# A nanobody interface with a bacterial DUF169 domain-containing protein

The target is a DUF169 domain-containing protein from bacteria.

Target sequence: MTQDVWKAKEEQLNRYVRLDTFPLGVNFLKKGDAFPEKTGTPSSMGIKIALCQATNIARRWGWSMGVTKDDINCIPALMGFGWREPETPDAVIDFLMSMGYFETKEAAIKTLEKMTIMEPGRFERLYISPLSRTRLEPDIVVIYGNPAQMTRLAQGYIYKRGGVVTSETNLGFTCTSEMIWPFKEGKAHLIHPGRGERILGLTQDHEMAFSLPASQLDDLIAGLEATHKAGSRYPVQSYLFFEPMQVPQFKELEKHLKP

Starting nanobody, numbered sequentially along the chain: EVQLVESGGGLVQAGGSLRLSCAASGSVTITLKSRWYRQAPGKQRELVASIRSSRWIDYVDSVKGRFTISRDNAENTLYLQMNSLKPEDTAVYYCWDWTVSSDSGSYWGQGTQVTVSS

The predicted pose of the binder on its target:
């Protein structure tokens, strides 16, 4: 069963990072695709919500959530998903200026150039579920946690593939970019949640997010296991050593450093 | 006021290639996204390809692997390289830019005819 596979992956994640909220599976669904059974929708409750509220309901309360264009009342999410297009660039630039986000239109333009905004018509429905309760093979996994948990996730992610974990932090559209960016770029994204997500979804001060293509989750888990065995641990010790422990690898590397 | 001018259309045999160009003129600060559309006789205009900031490119399924969209930002010129052309590709092709300028907005080219003979 799809659910059993992803439940096991969530359990493996928690072995190494002890998540406080559910990691999420996210699916981009086309017009006409039905939501799975036991999916909550804002319209079934007679309300519209911000996208980040759906995300936080899913990860905190453990509900599987389905949203469409008609379920969302936050304009930035509608634009980010390409569900509503602004008529002109000035409409977006003027909005950003009116929120007090930038000193000049030039700064706003430079930021808008880099913001994660999807073309219209690419998907019509979004399914967000706790990873352990998903009824679909996810496209994207989104994981919330504190900075130490983010360090472990990034370390696990690069263990096999090398390189760096990217963050494109502009503090706008973060609730959509955490889903869209890894889907479009095919790699992990480290997210500093923006003002809207914290105000509307109540993402807490200590929380960051880490998102990745679901197809890469097994490599992440294997990297977490390997780096754990090599001594990288969560949680971090709560007191300072007076004399730091030096690893023998430092002495070996020193032989190859210039003075 | 931005003007877009397409070029490079014409008649070509099936299996051939064409390169469409779309040059923007006027006081352009930056073009945030660009698209190629096409409209066959008796059909609705359809999206063919899009490019945003030279990073995210999308194609309609029927042209993937055959068409390549690109943009030269220094020349404010959008391109569509069309290879392995089929009679079904016959249409008027339009470029579209979403542009910050003295009169920001979306701008359309006049269209250029592409005809693919069997």
């Amino acid at each position: 069963m799809t659910q059993d596979v992803w439940k096991a992956k969530e359990e493996q994640l928690n072995r190494y990072v002890r998540l406080d909220t559910f990691p999420l599976g996210v699916n981009f669904l086309k017009k006409g695709d039905a939501f799975p059974e036991k999916t909550g929708t804002p319209s079934s409750m007679g309300i519209k919500i911000a996208l980040c509220q759906a995300t936080n309901i899913a990860r905190r309360w453990g509900w599987s959530m389905g949203v469409t264009k008609d379920d969302i009342n936050c304009i930035p999410a509608l634009m980010g998903f390409g569900w509503r297009e602004p008529e002109t660039p000035d409409a977006v630039i003027d909005f950003l200026m009116s929120m007090g986000y930038f000193e000049t239109k030039e700064a706003a333009i430079k930021t808008l150039e880099k913001m994660t905004i999807m073309e219209p018509g690419r998907f019509e429905r979004l399914y967000i579920s706790p990873l352990s309760r998903t009824r679909l093979e996810p496209d994207i996994v989104v994981i919330y946690g504190n900075p130490a948990q983010m360090t472990r996730l990034a370390q696990g992610y690069i263990y096999k593939r090398g390189g760096v974990v990217t963050s494109e932090t502009n503090l706008g559209f973060t609730c959509t970019s955490e889903m869209i960016w890894p889907f479009k770029e095919g790699k992990a994204h480290l997210i500093h949640p923006g003002r809207g997500e914290r105000i509307l979804g109540l993402t807490q001060d200590h929380e960051m997010a880490f998102s990745l293509p679901a197809s890469q989750l097994d490599d992440l888990i294997a990297g977490l296991e390997a780096t754990h065995k090599a001594g990288s641990r969560y949680p971090v010790q709560s007191y300072l050593f007076f004399e730091p422990m030096q690893v023998p690898q430092f002495k070996e590397l020193e032989k190859h450093l210039k003075p | 006021e931005v003007q877009l001018v397409e070029s490079g259309g014409g008649l070509v045999q099936a299996g051939g290639s064409l390169r469409l160009s779309c040059a923007a003129s006027g006081s352009v600060t930056i073009t945030l996204k660009s698209r190629w559309y096409r409209q066959a006789p008796g059909k609705q205009r359809e999206l063919v390809a899009s490019i945003r900031s030279s990073r995210w490119i999308d194609y309609v399924d029927s042209v993937k692997g055959r068409f390549t969209i690109s943009r030269d930002n220094a020349e404010n010129t959008l391109y569509l390289q069309m290879n392995s052309l089929k009679p079904e590709d016959t249409a008027v092709y339009y470029c579209w830019d979403w542009t910050v300028s003295s009169d920001s907005g979306s701008y359309w080219g006049q269209g250029t005819q592409v005809t693919v003979s069997s």

All structures and outcomes here are computed, so every statement about binding is a prediction rather than a measurement.

## The CDR2 and CDR3 contacts with acidic residues

The first trial combines p.Arg55Asp, p.Ser104Arg and p.Gly105Val, and predicted affinity falls sharply. In the starting design, which serves as the baseline, Arg55 of CDR2 forms salt bridges with target Glu168 and Glu185. In CDR3, Ser104 hydrogen-bonds to target Asp90, while Gly105 grazes target Thr88 and Pro89. Aspartate would face the glutamates with a like charge, and the larger CDR3 side chains may not fit. The variant has no reliable pose, however, so these explanations remain inferences.

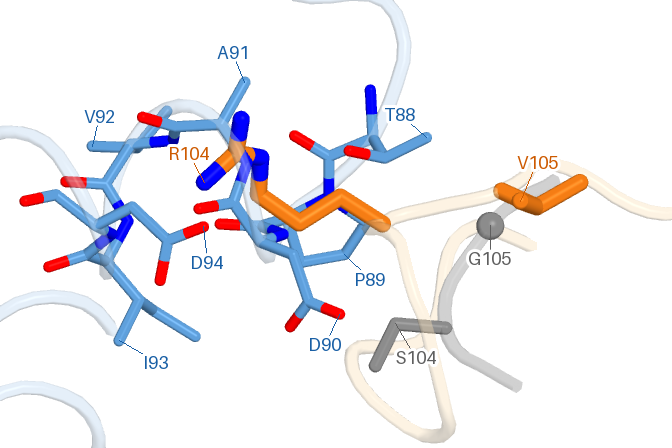
The edits p.Ser104Arg and p.Gly105Val, laid onto the baseline pose near target Thr88, Pro89 and Asp90, with old side chains gray, new ones orange and target residues blue. Throughout, dashed lines are the polar contacts of just the one model drawn; the discussion ignores those that don't recur across predictions.

With p.Arg55Gly, p.Thr99Val and p.Ser102Glu, the modelled interface deteriorates. Glycine gives up the salt bridges of Arg55 and makes no lasting contact in exchange, and nanobody Arg52 loses its hydrogen bond to the backbone of target Glu113. Position 99 still only brushes target Pro89, and position 102 stays free of the target. The CDR2 losses are therefore the likeliest cause.

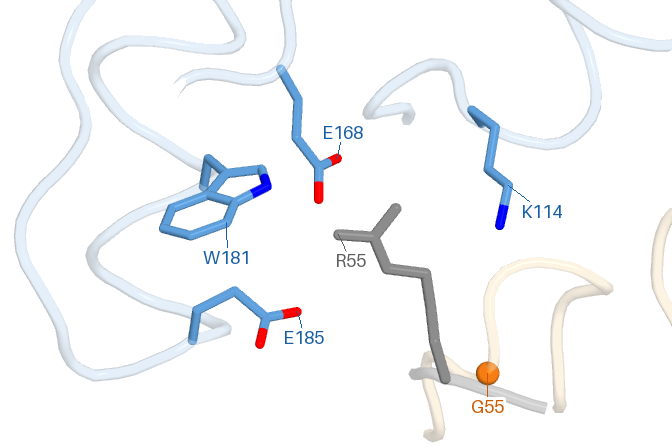
The edit p.Arg55Gly near target Glu168, Trp181 and Glu185.

The third trial brings p.Leu32Ala, p.Arg55Tyr and p.Thr99Asp, and predicted affinity falls far enough that no dependable complex emerges. Baseline Leu32, in CDR1, rests against target Pro89, Leu112 and Glu113, and alanine would fill less of this space. Tyrosine cannot reproduce the charge pairing of Arg55, while Asp99 puts a charge where threonine skims target Pro89.

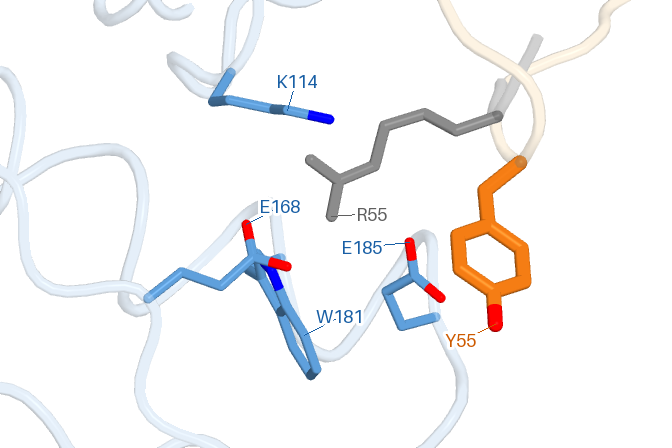
The edit p.Arg55Tyr, laid onto the baseline pose beside target Glu168, Trp181 and Glu185.

## The surface around Pro89 and the charged patches

Under p.Leu32Phe, p.Asp58Tyr and p.Val100Asp, the modelled interface deteriorates severely. Asp58 of CDR2 ordinarily pairs with target Arg122 and Lys184, which a neutral tyrosine cannot do through charge. Val100 of CDR3 lies against target Pro89, a nonpolar ring that offers aspartate no partner, and phenylalanine may be the wrong shape for the Leu32 site. With the placement uncertain, their contributions cannot be separated.

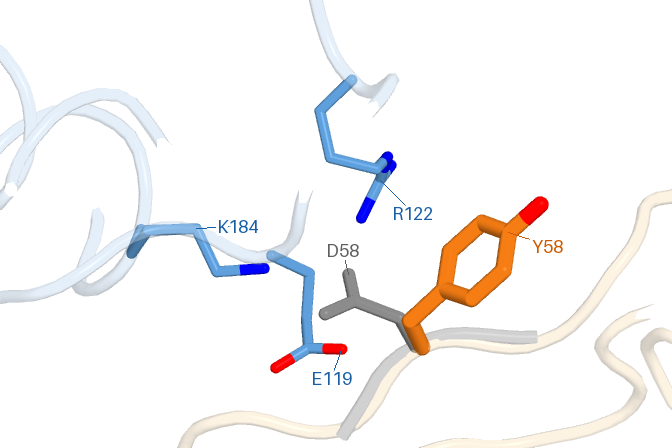
The edit p.Asp58Tyr, laid onto the baseline pose near target Glu119, Arg122 and Lys184.

Next come p.Arg35Lys, p.Ser53Gly and p.Ser104Gly, and predicted affinity drops steeply, leaving the pose unresolved. Arg35 of CDR1 bridges target Glu85 and Glu119; lysine keeps the charge but lacks the broad guanidinium group that may be needed to span them. The glycines remove the hydroxyls of Ser53 and Ser104, which hydrogen-bond to the target's Glu113 backbone and Asp90, respectively. They may also loosen both loops.

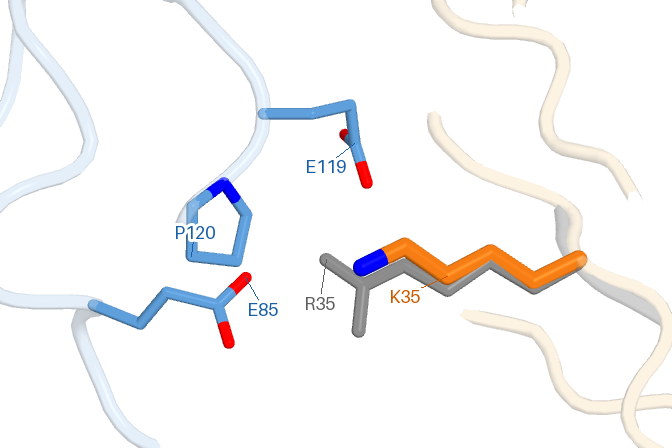
The edit p.Arg35Lys, laid onto the baseline pose near target Glu85, Glu119 and Pro120.

The sixth trial joins p.Leu32Arg, p.Arg55Lys and p.Asp58Lys, and the modelled interface deteriorates greatly, with no credible placement. Lys58 would turn the attraction to target Arg122 and Lys184 into repulsion. Arg32 brings charge to the largely nonpolar site beside target Pro89 and Leu112. Lys55 preserves the positive charge facing target Glu168 and Glu185, but its own effect cannot be read in this company.

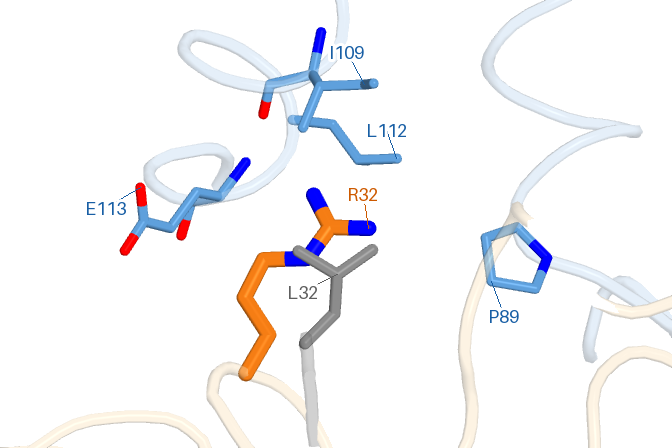
The edit p.Leu32Arg, laid onto the baseline pose among target Pro89, Ile109, Leu112 and Glu113.

When p.Asp58Thr, p.Trp98Asn and p.Ser104Trp are combined, predicted affinity falls heavily and the pose becomes unreliable. Trp98 of CDR3 covers target Pro86, Thr88 and Pro89, and a small polar asparagine would leave much of that surface bare. Threonine forfeits the salt bridges of Asp58, and tryptophan may crowd the spot where Ser104 meets target Asp90.

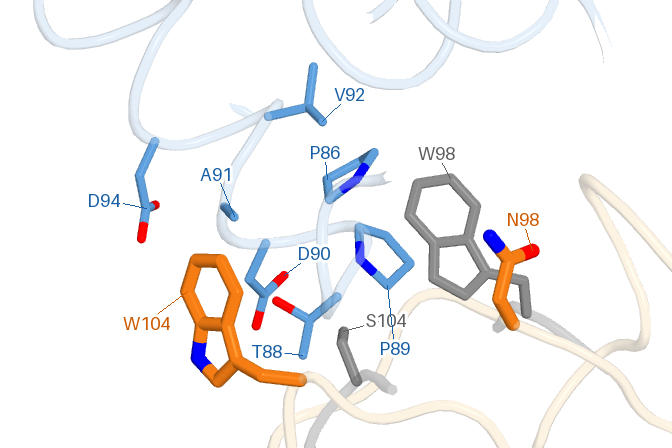
The edits p.Trp98Asn and p.Ser104Trp, laid onto the baseline pose near target Pro86, Thr88, Pro89 and Asp90.

For p.Arg55Gly, p.Trp56Met and p.Trp98Phe, the modelled interface deteriorates drastically and cannot be located with confidence. Baseline Trp56 of CDR2 leans on target Thr116 and Lys184 and hydrogen-bonds to target Glu185. Methionine has no flat ring to offer there, and Phe98 would cover less of the target's proline-rich stretch. Because Gly55 still allowed a pose in the second trial, replacing one or both tryptophans probably adds to the damage.

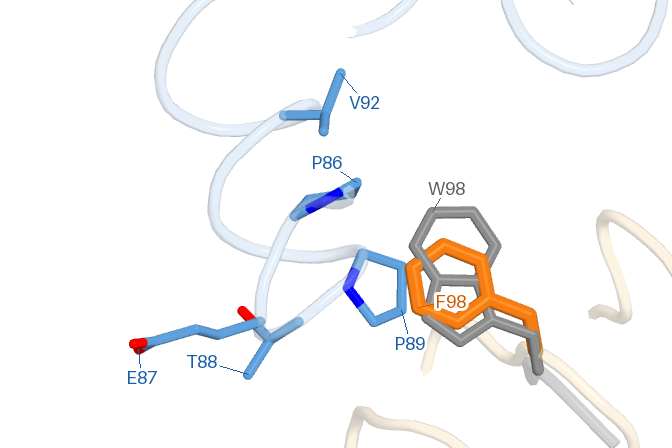
The edit p.Trp98Phe near target Pro86, Glu87, Thr88 and Pro89.

The ninth trial applies p.Leu32Phe, p.Arg35Leu and p.Ser53Glu, and predicted affinity falls a long way, without a settled pose. Leucine cannot replace the salt bridges from Arg35 to target Glu85 and Glu119. Glu53 exchanges the serine's bond to the target Glu113 backbone for a negative charge near that acidic residue. Phe32 may again fit poorly, although it is never tested alone.

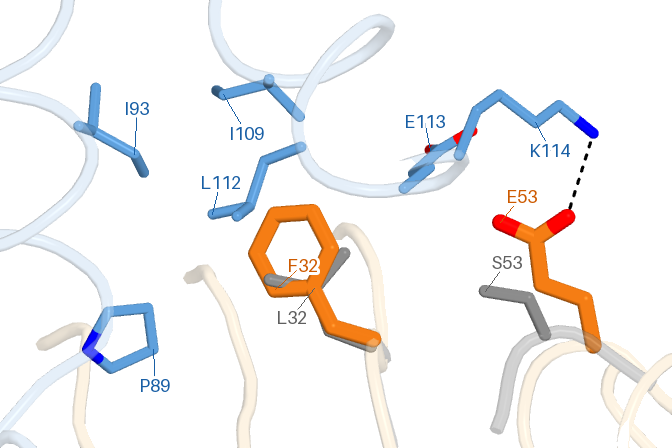
The edits p.Leu32Phe and p.Ser53Glu near target Pro89, Leu112, Glu113 and Lys114.

Within CDR3, p.Trp98Leu, p.Thr99Leu and p.Ser104Trp make the modelled interface deteriorate badly, and no trustworthy arrangement remains. Leu98 stays hydrophobic but lacks the broad face that tryptophan lays over target Pro86, Thr88 and Pro89. Trp104 removes the hydroxyl that meets target Asp90. Thr99 contributes little direct contact, so the other two edits are the more obvious suspects.

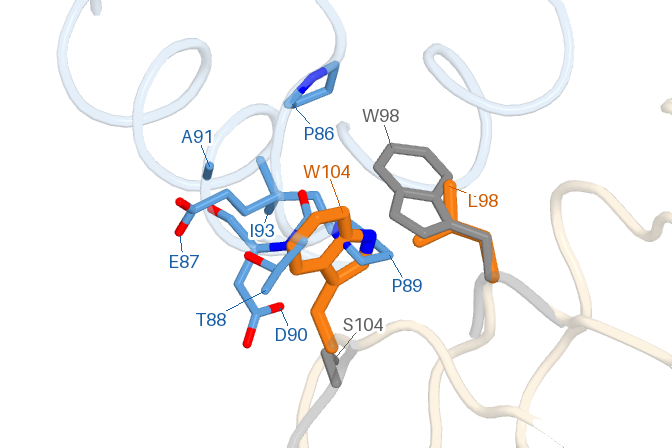
The edits p.Ser104Trp and p.Trp98Leu, laid onto the baseline pose near target Pro86, Pro89 and Asp90.

With p.Leu32Asn, p.Arg55Val and p.Val100Gln, predicted affinity falls steeply, and the nanobody's position is again uncertain. Leu32 and Val100 both contact target Pro89, and polar amides probably suit that ring less well. Valine also removes the charge that Arg55 presents to target Glu168 and Glu185. The starting design remains the baseline.

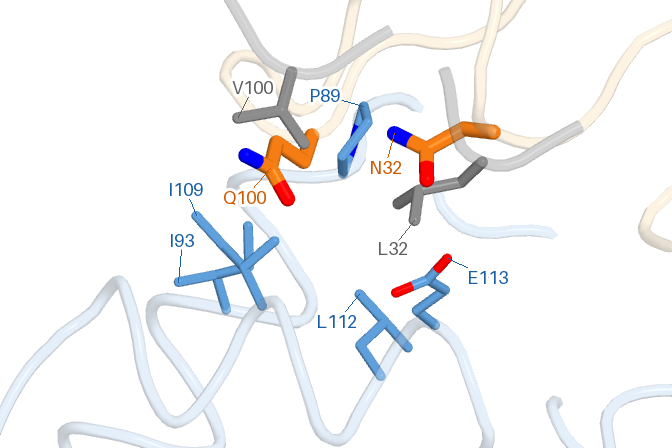
The edits p.Val100Gln and p.Leu32Asn, laid onto the baseline pose near target Pro89, Ile93 and Leu112.

## The segment from Glu113 to Glu119 and its surroundings

The twelfth trial combines p.Ile30Val, p.Ser54Asn and p.Ser106Arg, and predicted affinity rises. In CDR1, Val30 keeps the packing of Ile30 against target Glu113, while in CDR3 the previously unengaged position 106 now just reaches target Glu87. The main difference lies in CDR2. Ser54 has no persistent contact, whereas Asn54 makes a backbone-to-backbone hydrogen bond with target Glu113 and also bonds to the backbone of target Met115.

Nanobody Ser53 gains packing against target Glu113, although Arg52 loses its bonds to the target backbone at Leu112 and Glu113, and Arg55 loses its salt bridge to target Glu168. Asparagine plausibly suits this exposed main chain, but no variant isolates it. All three edits pass into the new baseline.

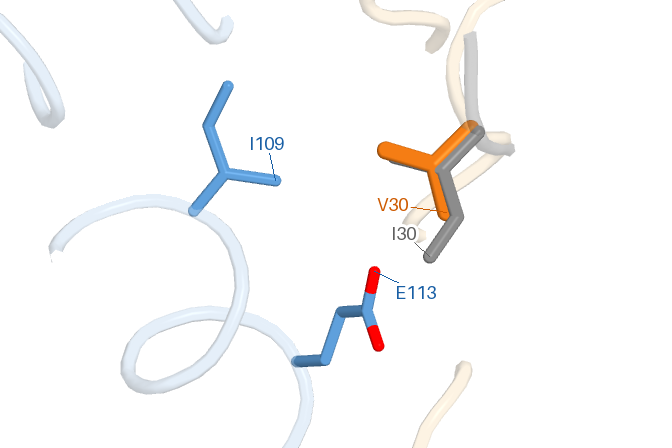
The edit p.Ile30Val beside target Ile109 and Glu113.

On adding p.Val28Ile, p.Arg52His and p.Trp56Phe, the modelled interface improves. Position 28 of CDR1 has no stable contact in either form. In the baseline, Arg52 bonds to the backbone of target Ile117 and rests on target Glu119, but sits near the like charge of target Lys184. The shorter, mostly neutral histidine only grazes target Leu112, Glu113, Met115 and Ile117, and may relieve that repulsion.

Phe56 gives up the tryptophan's hydrogen bond to target Glu185, but retains its packing on target Thr116, Ile180, Trp181 and Lys184 and adds Ile117. Alongside it, Arg55 gains salt bridges with target Glu168 and Glu185 and packs against target Trp181. The benefit may thus come from a better-seated CDR2 as a whole. These three edits also join the baseline.

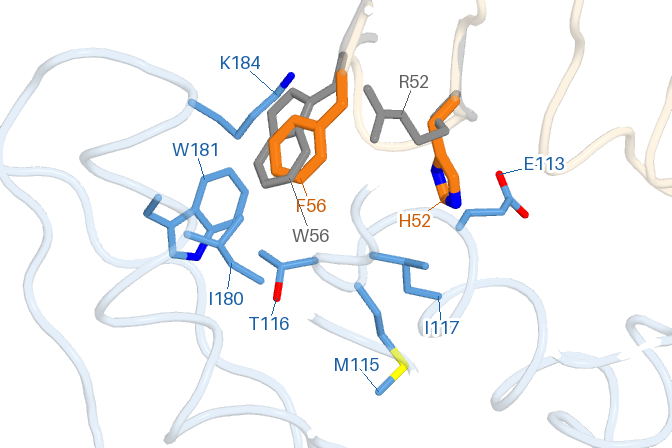
The edits p.Trp56Phe and p.Arg52His near target Met115, Thr116, Ile117, Ile180, Trp181 and Lys184.

Applying p.Ser53Thr, p.Trp98Leu and p.Ser104Thr makes predicted affinity fall sharply, with no convincing pose. Baseline Trp98 now hydrogen-bonds to the backbone of target Glu87 as well as covering the neighbouring prolines, and leucine cannot fill both roles. The threonines retain hydroxyls, but their methyl groups may disturb the serines' contacts with target Glu113 and Asp90.

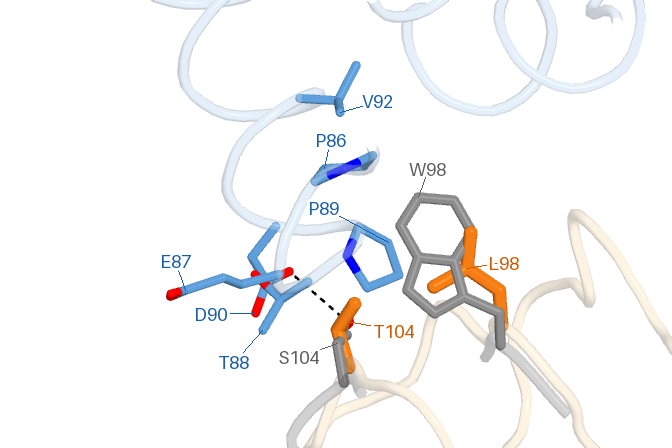
The edits p.Trp98Leu and p.Ser104Thr near target Pro86, Glu87, Pro89 and Asp90.

With p.Thr29Ile, p.His52Leu and p.Thr99Ile, the modelled interface deteriorates. Position 29 remains unengaged, and position 99 still skims target Pro89. Leu52 packs against target Ile117 and Glu119 more fully than histidine, Ser50 gains a hydrogen bond to target Glu119, and Phe56 gains contact with target Glu185. However, Asn54 loses its bonds to the target's Glu113 and Met115 backbone and its packing on target Lys114. This suggests that CDR2 shifts at a cost greater than the gains, and the baseline stands.

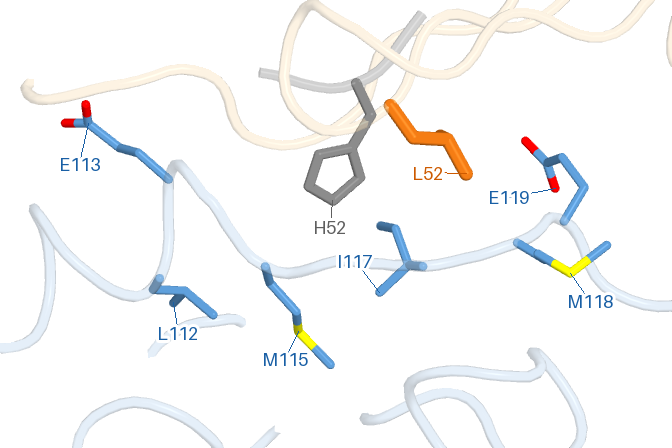
The edit p.His52Leu near target Glu113, Met115, Ile117 and Glu119.

## The interface as a whole

The best design comes from the thirteenth trial and carries p.Val28Ile, p.Ile30Val, p.Arg52His, p.Ser54Asn, p.Trp56Phe and p.Ser106Arg. Its predicted affinity is far above that of the start, and its pose is modelled with confidence.

Final sequence: EVQLVESGGGLVQAGGSLRLSCAASGSITVTLKSRWYRQAPGKQRELVASIHSNRFIDYVDSVKGRFTISRDNAENTLYLQMNSLKPEDTAVYYCWDWTVSSDSGRYWGQGTQVTVSS

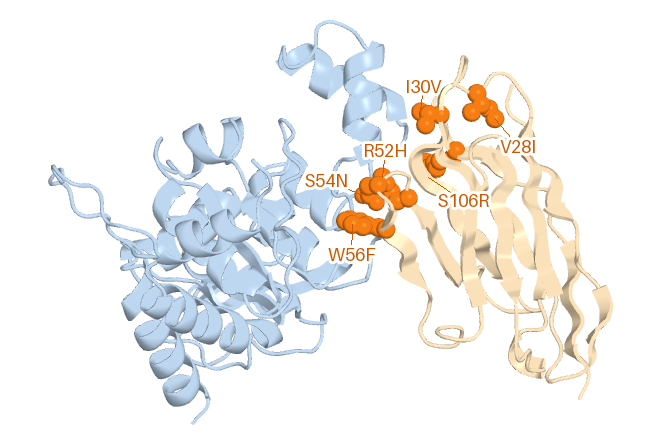
The whole final complex, with the target pale blue, the nanobody pale orange and side chains that differ from the start as orange spheres.

The predictions favor matched charges: nanobody Lys33 and Arg35 against target Glu85 and Glu119, Arg55 against target Glu168 and Glu185, and Asp58 against target Arg122 and Lys184. Around target Pro89, they favor aliphatic Leu32 and Val100 with the broad ring of Trp98, while Phe56 suits the target surface around Ile117, Ile180 and Trp181. Small polar side chains suit the hydrogen-bonding sites, with Ser53 and Asn54 on the target backbone from Glu113 to Met115 and Ser104 at target Asp90.

The predictions disfavor removing or reversing those paired charges, shrinking Trp98, putting polar groups at nanobody positions 32 and 100, and replacing the serines at 53 and 104. At position 52, they favor histidine's light contact over a nearby like charge or packing that comes at the expense of Asn54. Since every trial changes three residues, these preferences are inferred from combinations of edits.